Nanobody replacements at the surface of a WYL domain protein

The target is a WYL domain-containing protein from Planctomycetota, possibly just one domain of the full protein. The site combines an arginine- and lysine-rich loop, a helix and neighboring strands, with hydrophobic side chains lying among charged ones.

Target sequence: MTTLTLDPVNSTTPAMVTSPRRRKAPTPQQMLRIAMLDSDQWAVELDYADSKGKRTRRTVSPIRFSTPDRFLGLCLCREQPRQFYLDRCSNIRIVRSDDIIMPVAMVQLDD

Starting nanobody (VHH): EVQLVESGGGLVQTGGSLRLSCTASGSTPRFVLMGWYRQVPGTQYELVAGILSSGITLYEDSVKGRFTISRDNAKNTLYLQMNSLKPEDTGMYYCAGLDPDTNEDSWGQGTQVTVSS

Computed backbone of the complex, before any changes:
């Protein structure tokens, strides 16, 4: 994947020029790709539903996409690489690597 | 709050060059990704060129070898050197940066680039 796409917002500026005025979060794929490319600076936090449907909040250092819908990532909570399915990820947020203090707790989410 | 201001657009003939500048002012964060976007006709803005906080650069395939992104951290300024311009490069170019604290993009007002035949 070589192209990053962000959904822009329009500006309410007057006259003949229109620029984005409403900010929008990057797509999950963009955030993961950025954290893969710039892993010394950035990681991600995300909610993940395992195969049994149990949801946890994890901190992950993504390594690479294995397929368009699956990626290899270092789960910092377990300090082990594993595969993550994109359709089981939600609430993805880029976080600063400098703010991560090991060991990282894996937080169980309700439901 | 951060403000991004673009400049350097204009009218140029095919084969010509332009240099875009984007200056960040205000409470400028360390952007996750800062770059130049242009609108793909009909739908969405696409990243033309970007620079990650580590310095890694990204380019759309159609501009590789013709455009060069760079930054001057002392001036909080991002540059896009555009060479060998083609009519299909015509468009509104926006500077944007991904803010790590909000996880949202900050956008400038845009600067027009017009490449004549």
């Amino acid at each position: 994947m070589t192209t990053l796409t962000l959904d822009p917002v329009n500006s309410t500026t007057p006259a003949m020029v229109t620029s984005p005025r409403r900010r929008k979060a990057p797509t999950p794929q963009q955030m993961l790709r950025i954290a893969m490319l710039d892993s010394d600076q950035w990681a991600v936090e995300l909610d993940y539903a395992d195969s049994k449907g149990k949801r946890t909040r994890r901190t992950v250092s993504p390594i690479r996409f294995s397929t368009p819908d699956r990626f290899l990532g270092l789960c910092l909570c377990r300090e082990q690489p594993r595969q993550f399915y994109l359709d089981r990820c939600s609430n993805i947020r880029i976080v600063r690597s400098d703010d991560i203090i090991m060991p990282v707790a894996m937080v169980q989410l309700d439901d | 709050e951060v403000q991004l201001v673009e400049s350097g657009g204009g009218l140029v003939q095919t084969g010509g060059s332009l240099r875009l500048s984007c200056t960040a002012s205000g409470s400028t964060p360390r952007f996750v990704l800062m770059g130049w976007y242009r609108q793909v006709p009909g739908t969405q803005y696409e990243l033309v060129a970007g620079i990650l906080s580590s310095g890694i650069t990204l380019y759309e395939d159609s501009v590789k070898g013709r455009f060069t992104i760079s930054r001057d951290n002392a001036k909080n300024t991002l540059y896009l050197q555009m060479n060998s311009l083609k009519p299909e490069d015509t468009g509104m170019y926006y500077c944007a940066g991904l803010d790590p604290d909000t996880n949202e993009d900050s956008w400038g007002q845009g600067t027009q680039v017009t490449v004549s035949s």

Nothing here is measured in the lab; all structures and binding effects are computational predictions. Numbering is sequential along each chain, not by an antibody scheme. Each mutant is compared with the parent sequence, meaning the best design so far. Replaced residues always belong to the nanobody, and their contact partners to the target.

1. N103S and S106D both fall in CDR3. Asn103 lies against target Arg93 and Ile94 and hydrogen bonds to the Ile94 backbone, while Ser106 grazes Arg23. The mutant ranks far lower, with no reliable binding geometry. Serine may be too short to reach that backbone, though the aspartate could also be responsible.

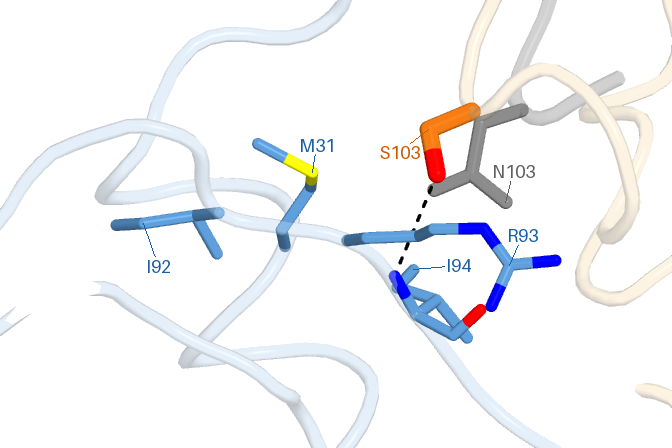
N103S with Met31, Ile92, Arg93 and Ile94, showing the old side chain in gray, the new one in orange and target residues in blue. In every panel, a dashed line is a polar contact in that particular model; the text follows the consensus of the predictions, so the two can differ.

2. V32T is paired with N103S. Val32 in CDR1 sits among target Ile34, Trp42 and Ile94, next to the strand that Asn103 bonds to. This pair scores far below the parent sequence, and its placement is uncertain. Threonine would put a hydroxyl into a hydrophobic patch, but the recurring serine is also a suspect.

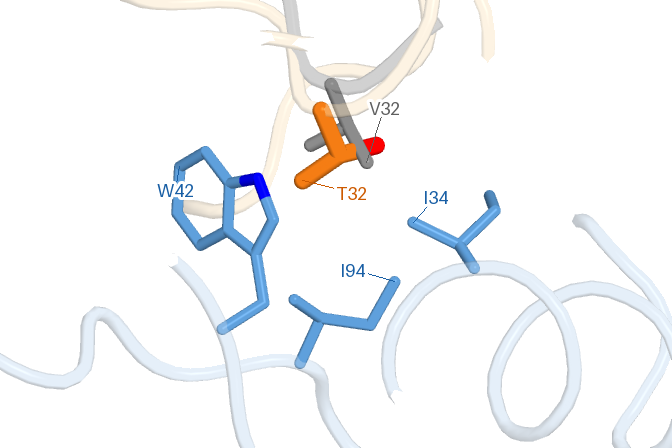
V32T with target Ile34, Trp42 and Ile94.

3. L33Q replaces a CDR1 contact with target Ile34, and E104L a CDR3 contact with Arg23. Together they are computed to be favorable, and both are carried forward. The nanobody repositions, with Gln33 still against Ile34 and Leu104 spanning Arg23, Lys24 and Ala25. Leucine plausibly suits the nonpolar stems of those basic residues, although neither replacement is tested alone.

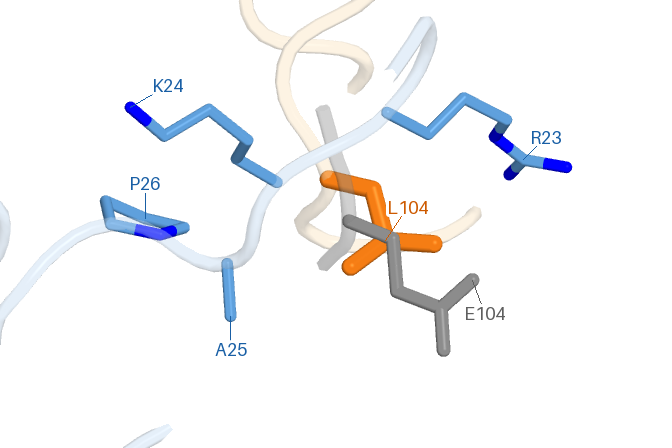
E104L with target Arg23, Lys24, Ala25 and Pro26.

4. S54R, L98R and S106D come together. Ser54 in CDR2 hydrogen bonds to target Asp38 through both side chain and backbone, Leu98 in CDR3 rests on Pro26, and Ser106 brushes Arg22. The combination is computed to be strongly unfavorable and yields no dependable complex. Two bulky cations may fit poorly where a small donor and a hydrophobic contact were.

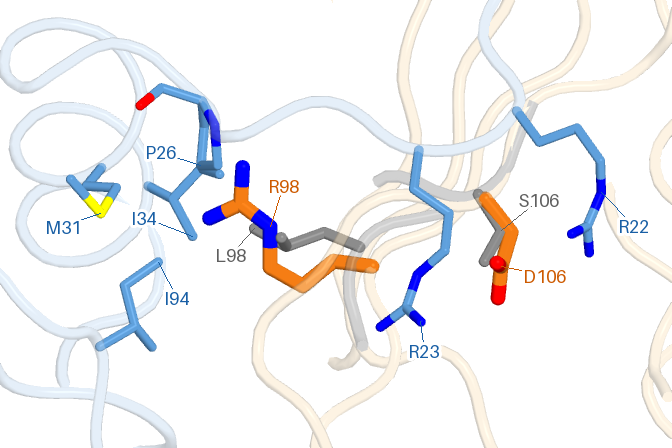
L98R and S106D, overlaid on the parent pose, with target Arg22, Arg23, Pro26, Met31, Ile34 and Ile94.

5. S53G accompanies T102Y. Ser53 in CDR2 hydrogen bonds to target Asp38 and Trp42 and leans on the tryptophan, whereas Thr102 in CDR3 only skims Arg23 and Arg93. Their mutant ranks much lower, without a trustworthy pose. Glycine removes the bonding hydroxyl, and tyrosine may crowd the interface.

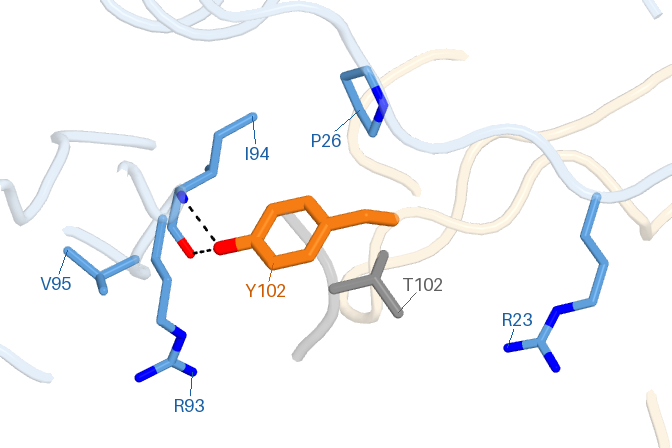
T102Y with target Arg23, Pro26, Arg93, Ile94 and Val95.

6. L104K and S106E face the target's basic loop, where Leu104 covers Arg23 through Ala25 and Ser106 just reaches Arg22. The result scores far below the parent sequence, and the docking is unresolved. Lysine could be repelled here, though its effect cannot be separated from the glutamate's.

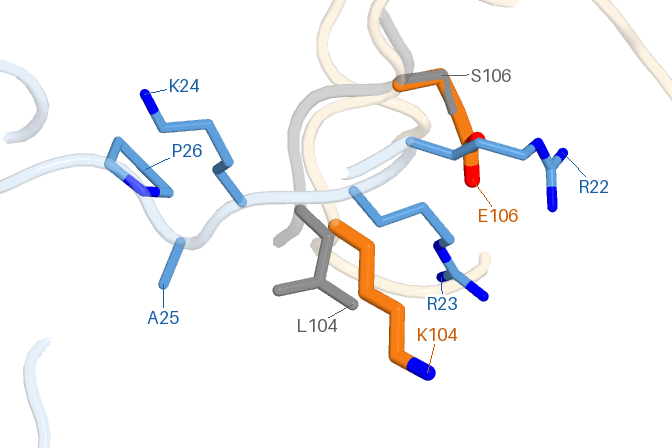
L104K and S106E, overlaid on the parent pose, with target Arg22, Arg23, Lys24, Ala25 and Pro26.

7. P100E, N103Q and D105S alter CDR3. Pro100 touches target Trp42, Asn103 holds Arg93 and Ile94, and Asp105 shares a backbone hydrogen bond with Lys24. This mutant ranks higher and becomes the parent sequence. Glu100 keeps the Trp42 contact and adds a salt bridge to Arg96, a plausible source of the gain, while Gln103 and Ser105 preserve their predecessors' bonds. As the nanobody shifts, its Ser53 trades hydrogen bonds with target Asp38 for one with Gln41, its Ile56 meets Asp38, and its Leu52 leaves Leu37.

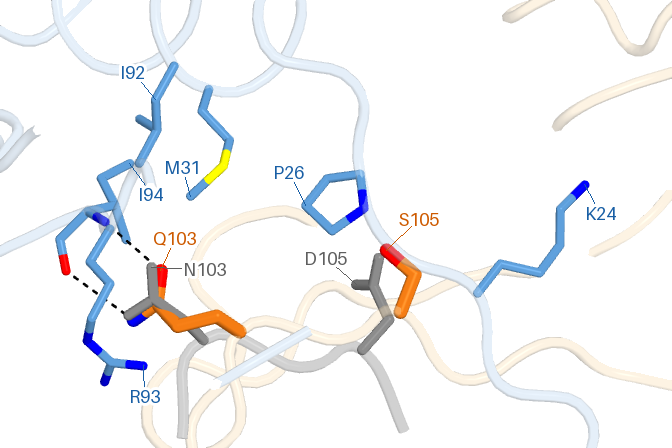
N103Q and D105S with target Lys24, Pro26, Met31, Ile92, Arg93 and Ile94.

8. V32P and S105N change the valine in the target's Ile34, Trp42 and Ile94 patch and the serine whose backbone pairs with Lys24. They are computed to be highly unfavorable, leaving no credible arrangement. Proline restricts the backbone and lacks an amide hydrogen, so it may distort CDR1; asparagine's share is unknown.

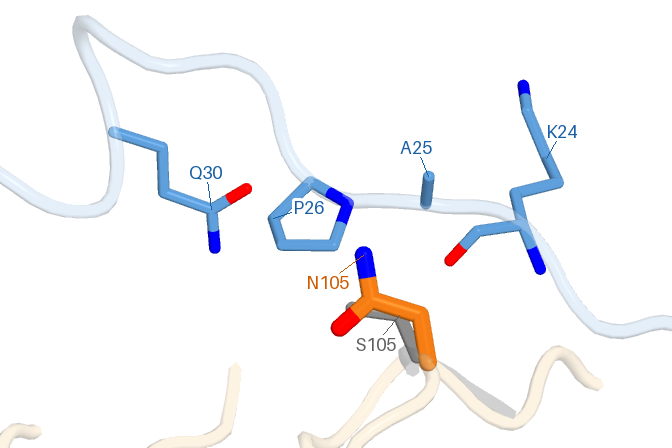
S105N, overlaid on the parent pose, with target Lys24, Ala25, Pro26 and Gln30.

9. Q103L is combined with S106E. Gln103 contacts target Arg93 and Ile94 and bonds to the latter's backbone, while Ser106 is at the fringe of Arg22 and Arg23. The mutant scores far below its parent. Glu106 forms a salt bridge with Arg23 and nanobody Trp107 reaches Arg22, but Leu103 retains only Arg93. Losing the hydrogen bond and the Ile94 contact probably outweighs those additions.

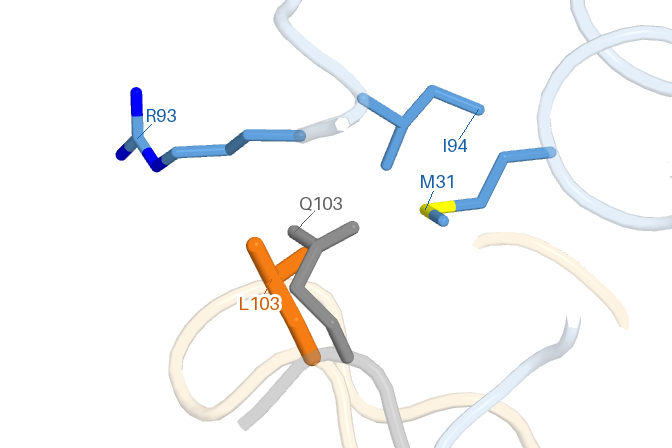
Q103L with target Met31, Arg93 and Ile94.

10. S54L and D101M replace a serine bonded to target Asp38 and a CDR3 aspartate whose backbone bonds to Arg93. The pair ranks much lower, and no convincing complex emerges. Leucine cannot supply serine's hydrogen bond, and methionine removes a negative charge near an arginine, so either could matter.

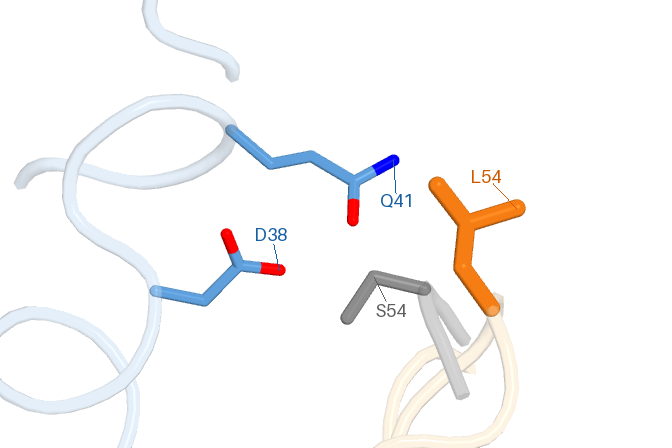
S54L, overlaid on the parent pose, with target Asp38 and Gln41.

11. S53K comes with E100T. Ser53 bonds to target Gln41, and Glu100 engages Trp42 and Arg96. The change is computed to be strongly unfavorable. In an altered pose, Thr100 touches Trp42 and Ile94 without a salt bridge, and Lys53 approaches Arg96. Nanobody Arg30 moves away from Arg96, while Val32 and Gln103 lose their packing against Ile94. Exchanging attraction for repulsion at Arg96 is a likely cause.

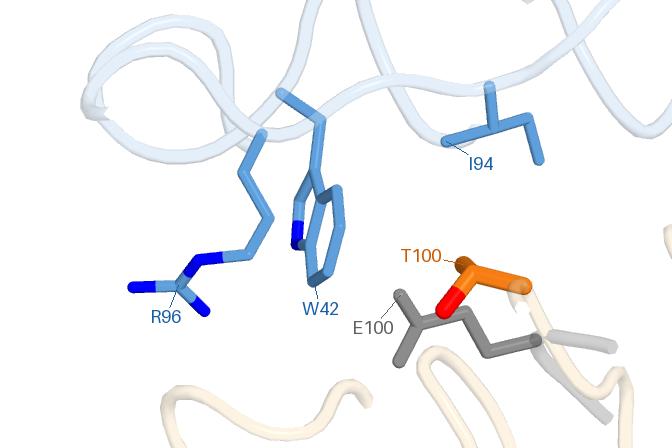
E100T with target Trp42, Ile94 and Arg96.

12. L58I and L104V swap similar side chains. Leu58 in CDR2 grazes target Leu37, and Leu104 now contacts Met1, Arg23 and Ala25. The mutant ranks about level with the parent sequence, which is retained. Ile58 settles against Leu37 and nanobody Trp107 meets Arg22, but Val104 keeps only Arg23. These gains and losses may cancel.

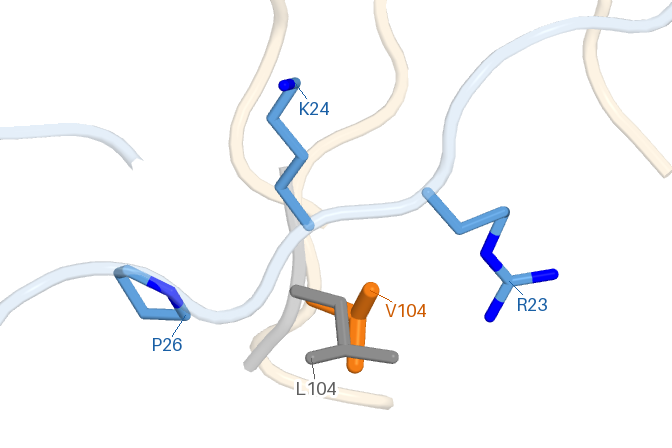
L104V, with the parent overlaid on the new pose, beside target Arg23, Lys24 and Pro26.

13. L52R, S105G and S106T are made together. Leu52 in CDR2 lies against target Ile34 and Asp38, Ser105 pairs with the Lys24 backbone, and Ser106 skims Arg22 and Arg23. This trio scores far below the parent, with no well-defined placement. Arginine may fit badly against Ile34 despite the nearby acid, and glycine could loosen the backbone pairing.

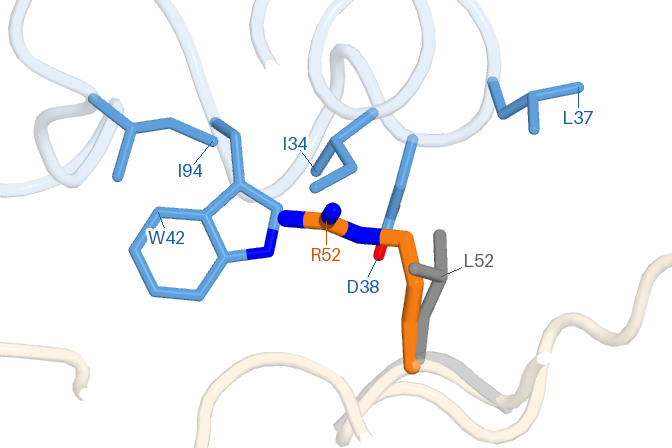
L52R, overlaid on the parent pose, with target Ile34, Leu37, Asp38, Trp42 and Ile94.

14. I56W joins S106D. Ile56 in CDR2 rests against target Asp38, and Ser106 remains marginal to the two loop arginines. The mutant ranks far lower and cannot be placed reliably. Tryptophan may be too large, but every mutant so far with an acid at 106 has fared poorly, always alongside other replacements.

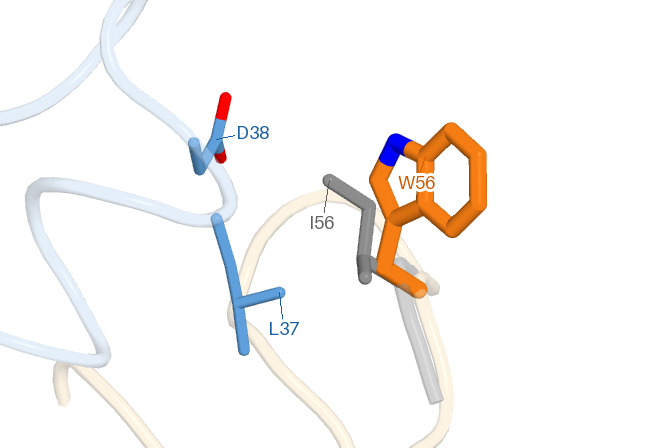
I56W, overlaid on the parent pose, with target Leu37 and Asp38.

15. L58R and S105K replace the light contact with target Leu37 and the residue paired with Lys24. The prediction is strongly unfavorable, with an uncertain binding mode. Both add positive charge toward an already basic surface, making repulsion a reasonable guess.

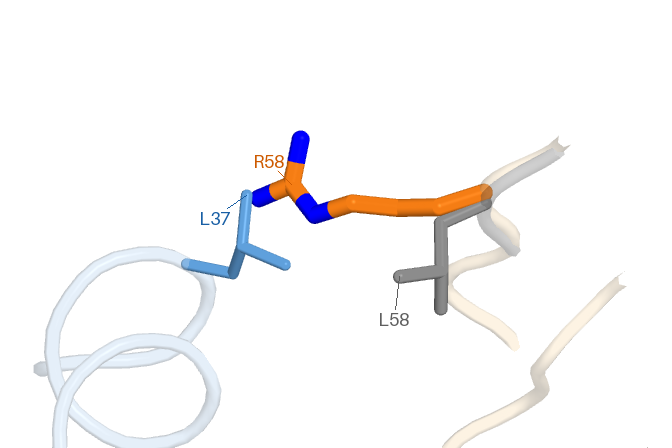
L58R, overlaid on the parent pose, with target Leu37.

16. V32I and L58D change the valine against target Ile34, Trp42 and Ile94 and the leucine just short of Leu37. The mutant scores above the parent sequence and takes its place. Ile32 keeps all three partners, while Asp58 contacts Leu37 and forms a salt bridge with Arg33. Elsewhere, nanobody Gln33 bonds to target Gln30, Ile56 reaches Leu37, and the Gly108 backbone bonds to Arg22. Fuller hydrophobic packing and better charge pairing could both contribute.

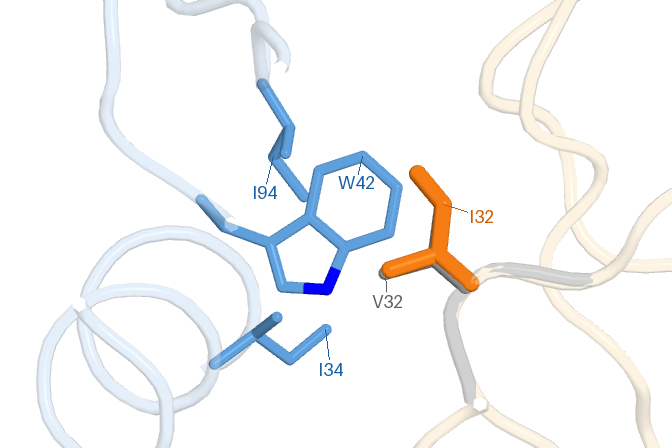
V32I with target Ile34, Trp42 and Ile94.

17. S53F, T102Y and S105T are combined. Ser53 now only brushes target Gln41 and Trp42, Thr102 skims Arg23 and Arg93, and Ser105 bonds to the Lys24 backbone. The set ranks much lower, without a dependable pose. Lightly contacting positions may still lack room for aromatic rings, although no single replacement is isolated.

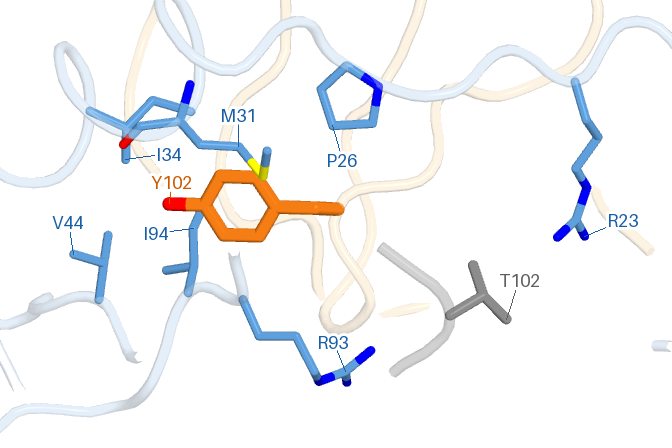
T102Y, overlaid on the parent pose, with target Arg23, Pro26, Met31, Ile34, Val44, Arg93 and Ile94.

18. I56L, D58I and S105L affect Ile56's contacts with target Leu37 and Asp38, Asp58's with Arg33 and Leu37, and Ser105's with Lys24. They are computed to be highly unfavorable. The nanobody moves, none of the three new residues holds a consistent contact, and its Gln33 and Gly108 hydrogen bonds disappear. Losing the salt bridge may contribute, but Ile58 is tolerated in mutant 12, so the other two replacements are also suspects.

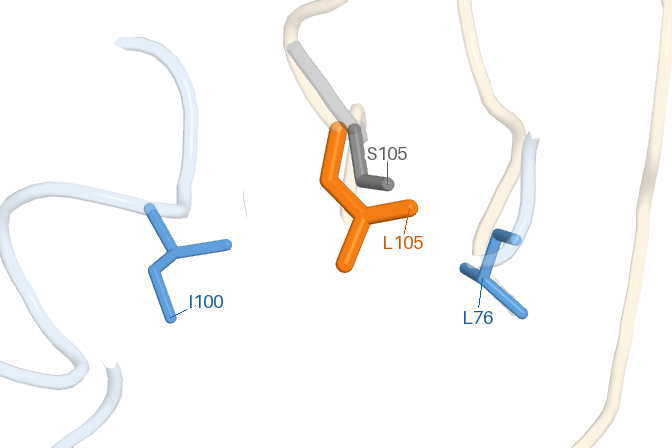
S105L, with the parent overlaid on the new pose, beside target Leu76 and Ile100.

19. L98V, D99R and Q103Y all lie in CDR3. Leu98 rests on target Pro26, Asp99 has no persistent partner, and Gln103 holds Arg93 and Ile94. This mutant scores far below the parent sequence. In a shifted pose, Val98 keeps Pro26, Arg99 sits near Arg23, and Tyr103 touches Ile94 without the hydrogen bond. Nanobody Ile32 loses Ile94 and Asp101 loses Arg93. Repulsion and a weakened hold on the strand probably outweigh the new contacts of nanobody Glu1, Tyr45 and Leu52 with target Arg23, Pro8 and Leu37, respectively.

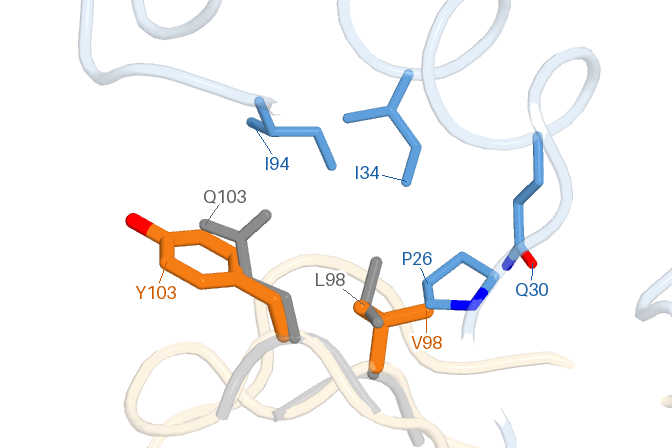
Q103Y and L98V, with the parent overlaid on the new pose, beside target Pro26, Gln30, Ile34 and Ile94.

The best design overall is mutant 16, carrying V32I, L33Q, L58D, P100E, N103Q, E104L and D105S. It ranks far higher than the starting nanobody, and its predicted interface is confident.

Final sequence: EVQLVESGGGLVQTGGSLRLSCTASGSTPRFIQMGWYRQVPGTQYELVAGILSSGITDYEDSVKGRFTISRDNAKNTLYLQMNSLKPEDTGMYYCAGLDEDTQLSSWGQGTQVTVSS

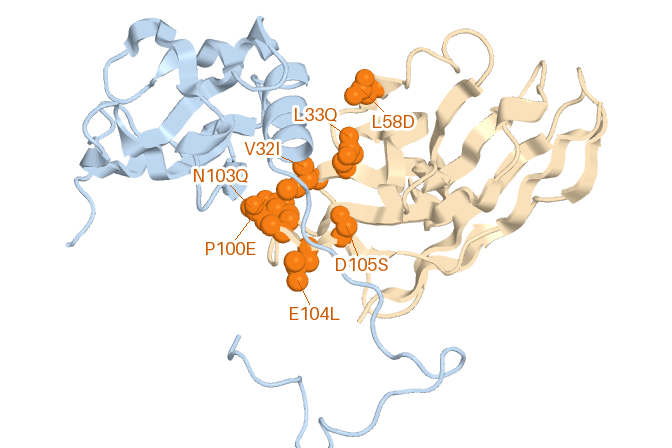
The whole final complex, with the target pale blue, the nanobody pale orange and side chains that differ from the start as orange spheres.

The predictions favor a hydrophobic center surrounded by well-placed polar groups. On the nanobody, that means an aliphatic residue at 32 against target Ile34, Trp42 and Ile94, supported by Leu52 and Ile56 along the helix and Leu98 and a small-to-medium aliphatic residue at 104 on the loop. Acids at 58 and 100 pair with target Arg33 and Arg96. An amide side chain at 103 bonds to the target's Ile94 backbone, nanobody Ser54 to Asp38, and nanobody Gln33 and Tyr37 to Gln30. The nanobody backbone adds bonds from 101 to target Arg93, from 105 to Lys24, and from 107 and 108 to Arg22.

The predictions disfavor added lysine or arginine, large aromatics at 53, 56 or 102, and loss of the amide at 103. Acids are not automatically helpful either, since no mutant with one at 106 improves on its parent. Because every mutant combines replacements, these preferences remain inferences about the individual positions.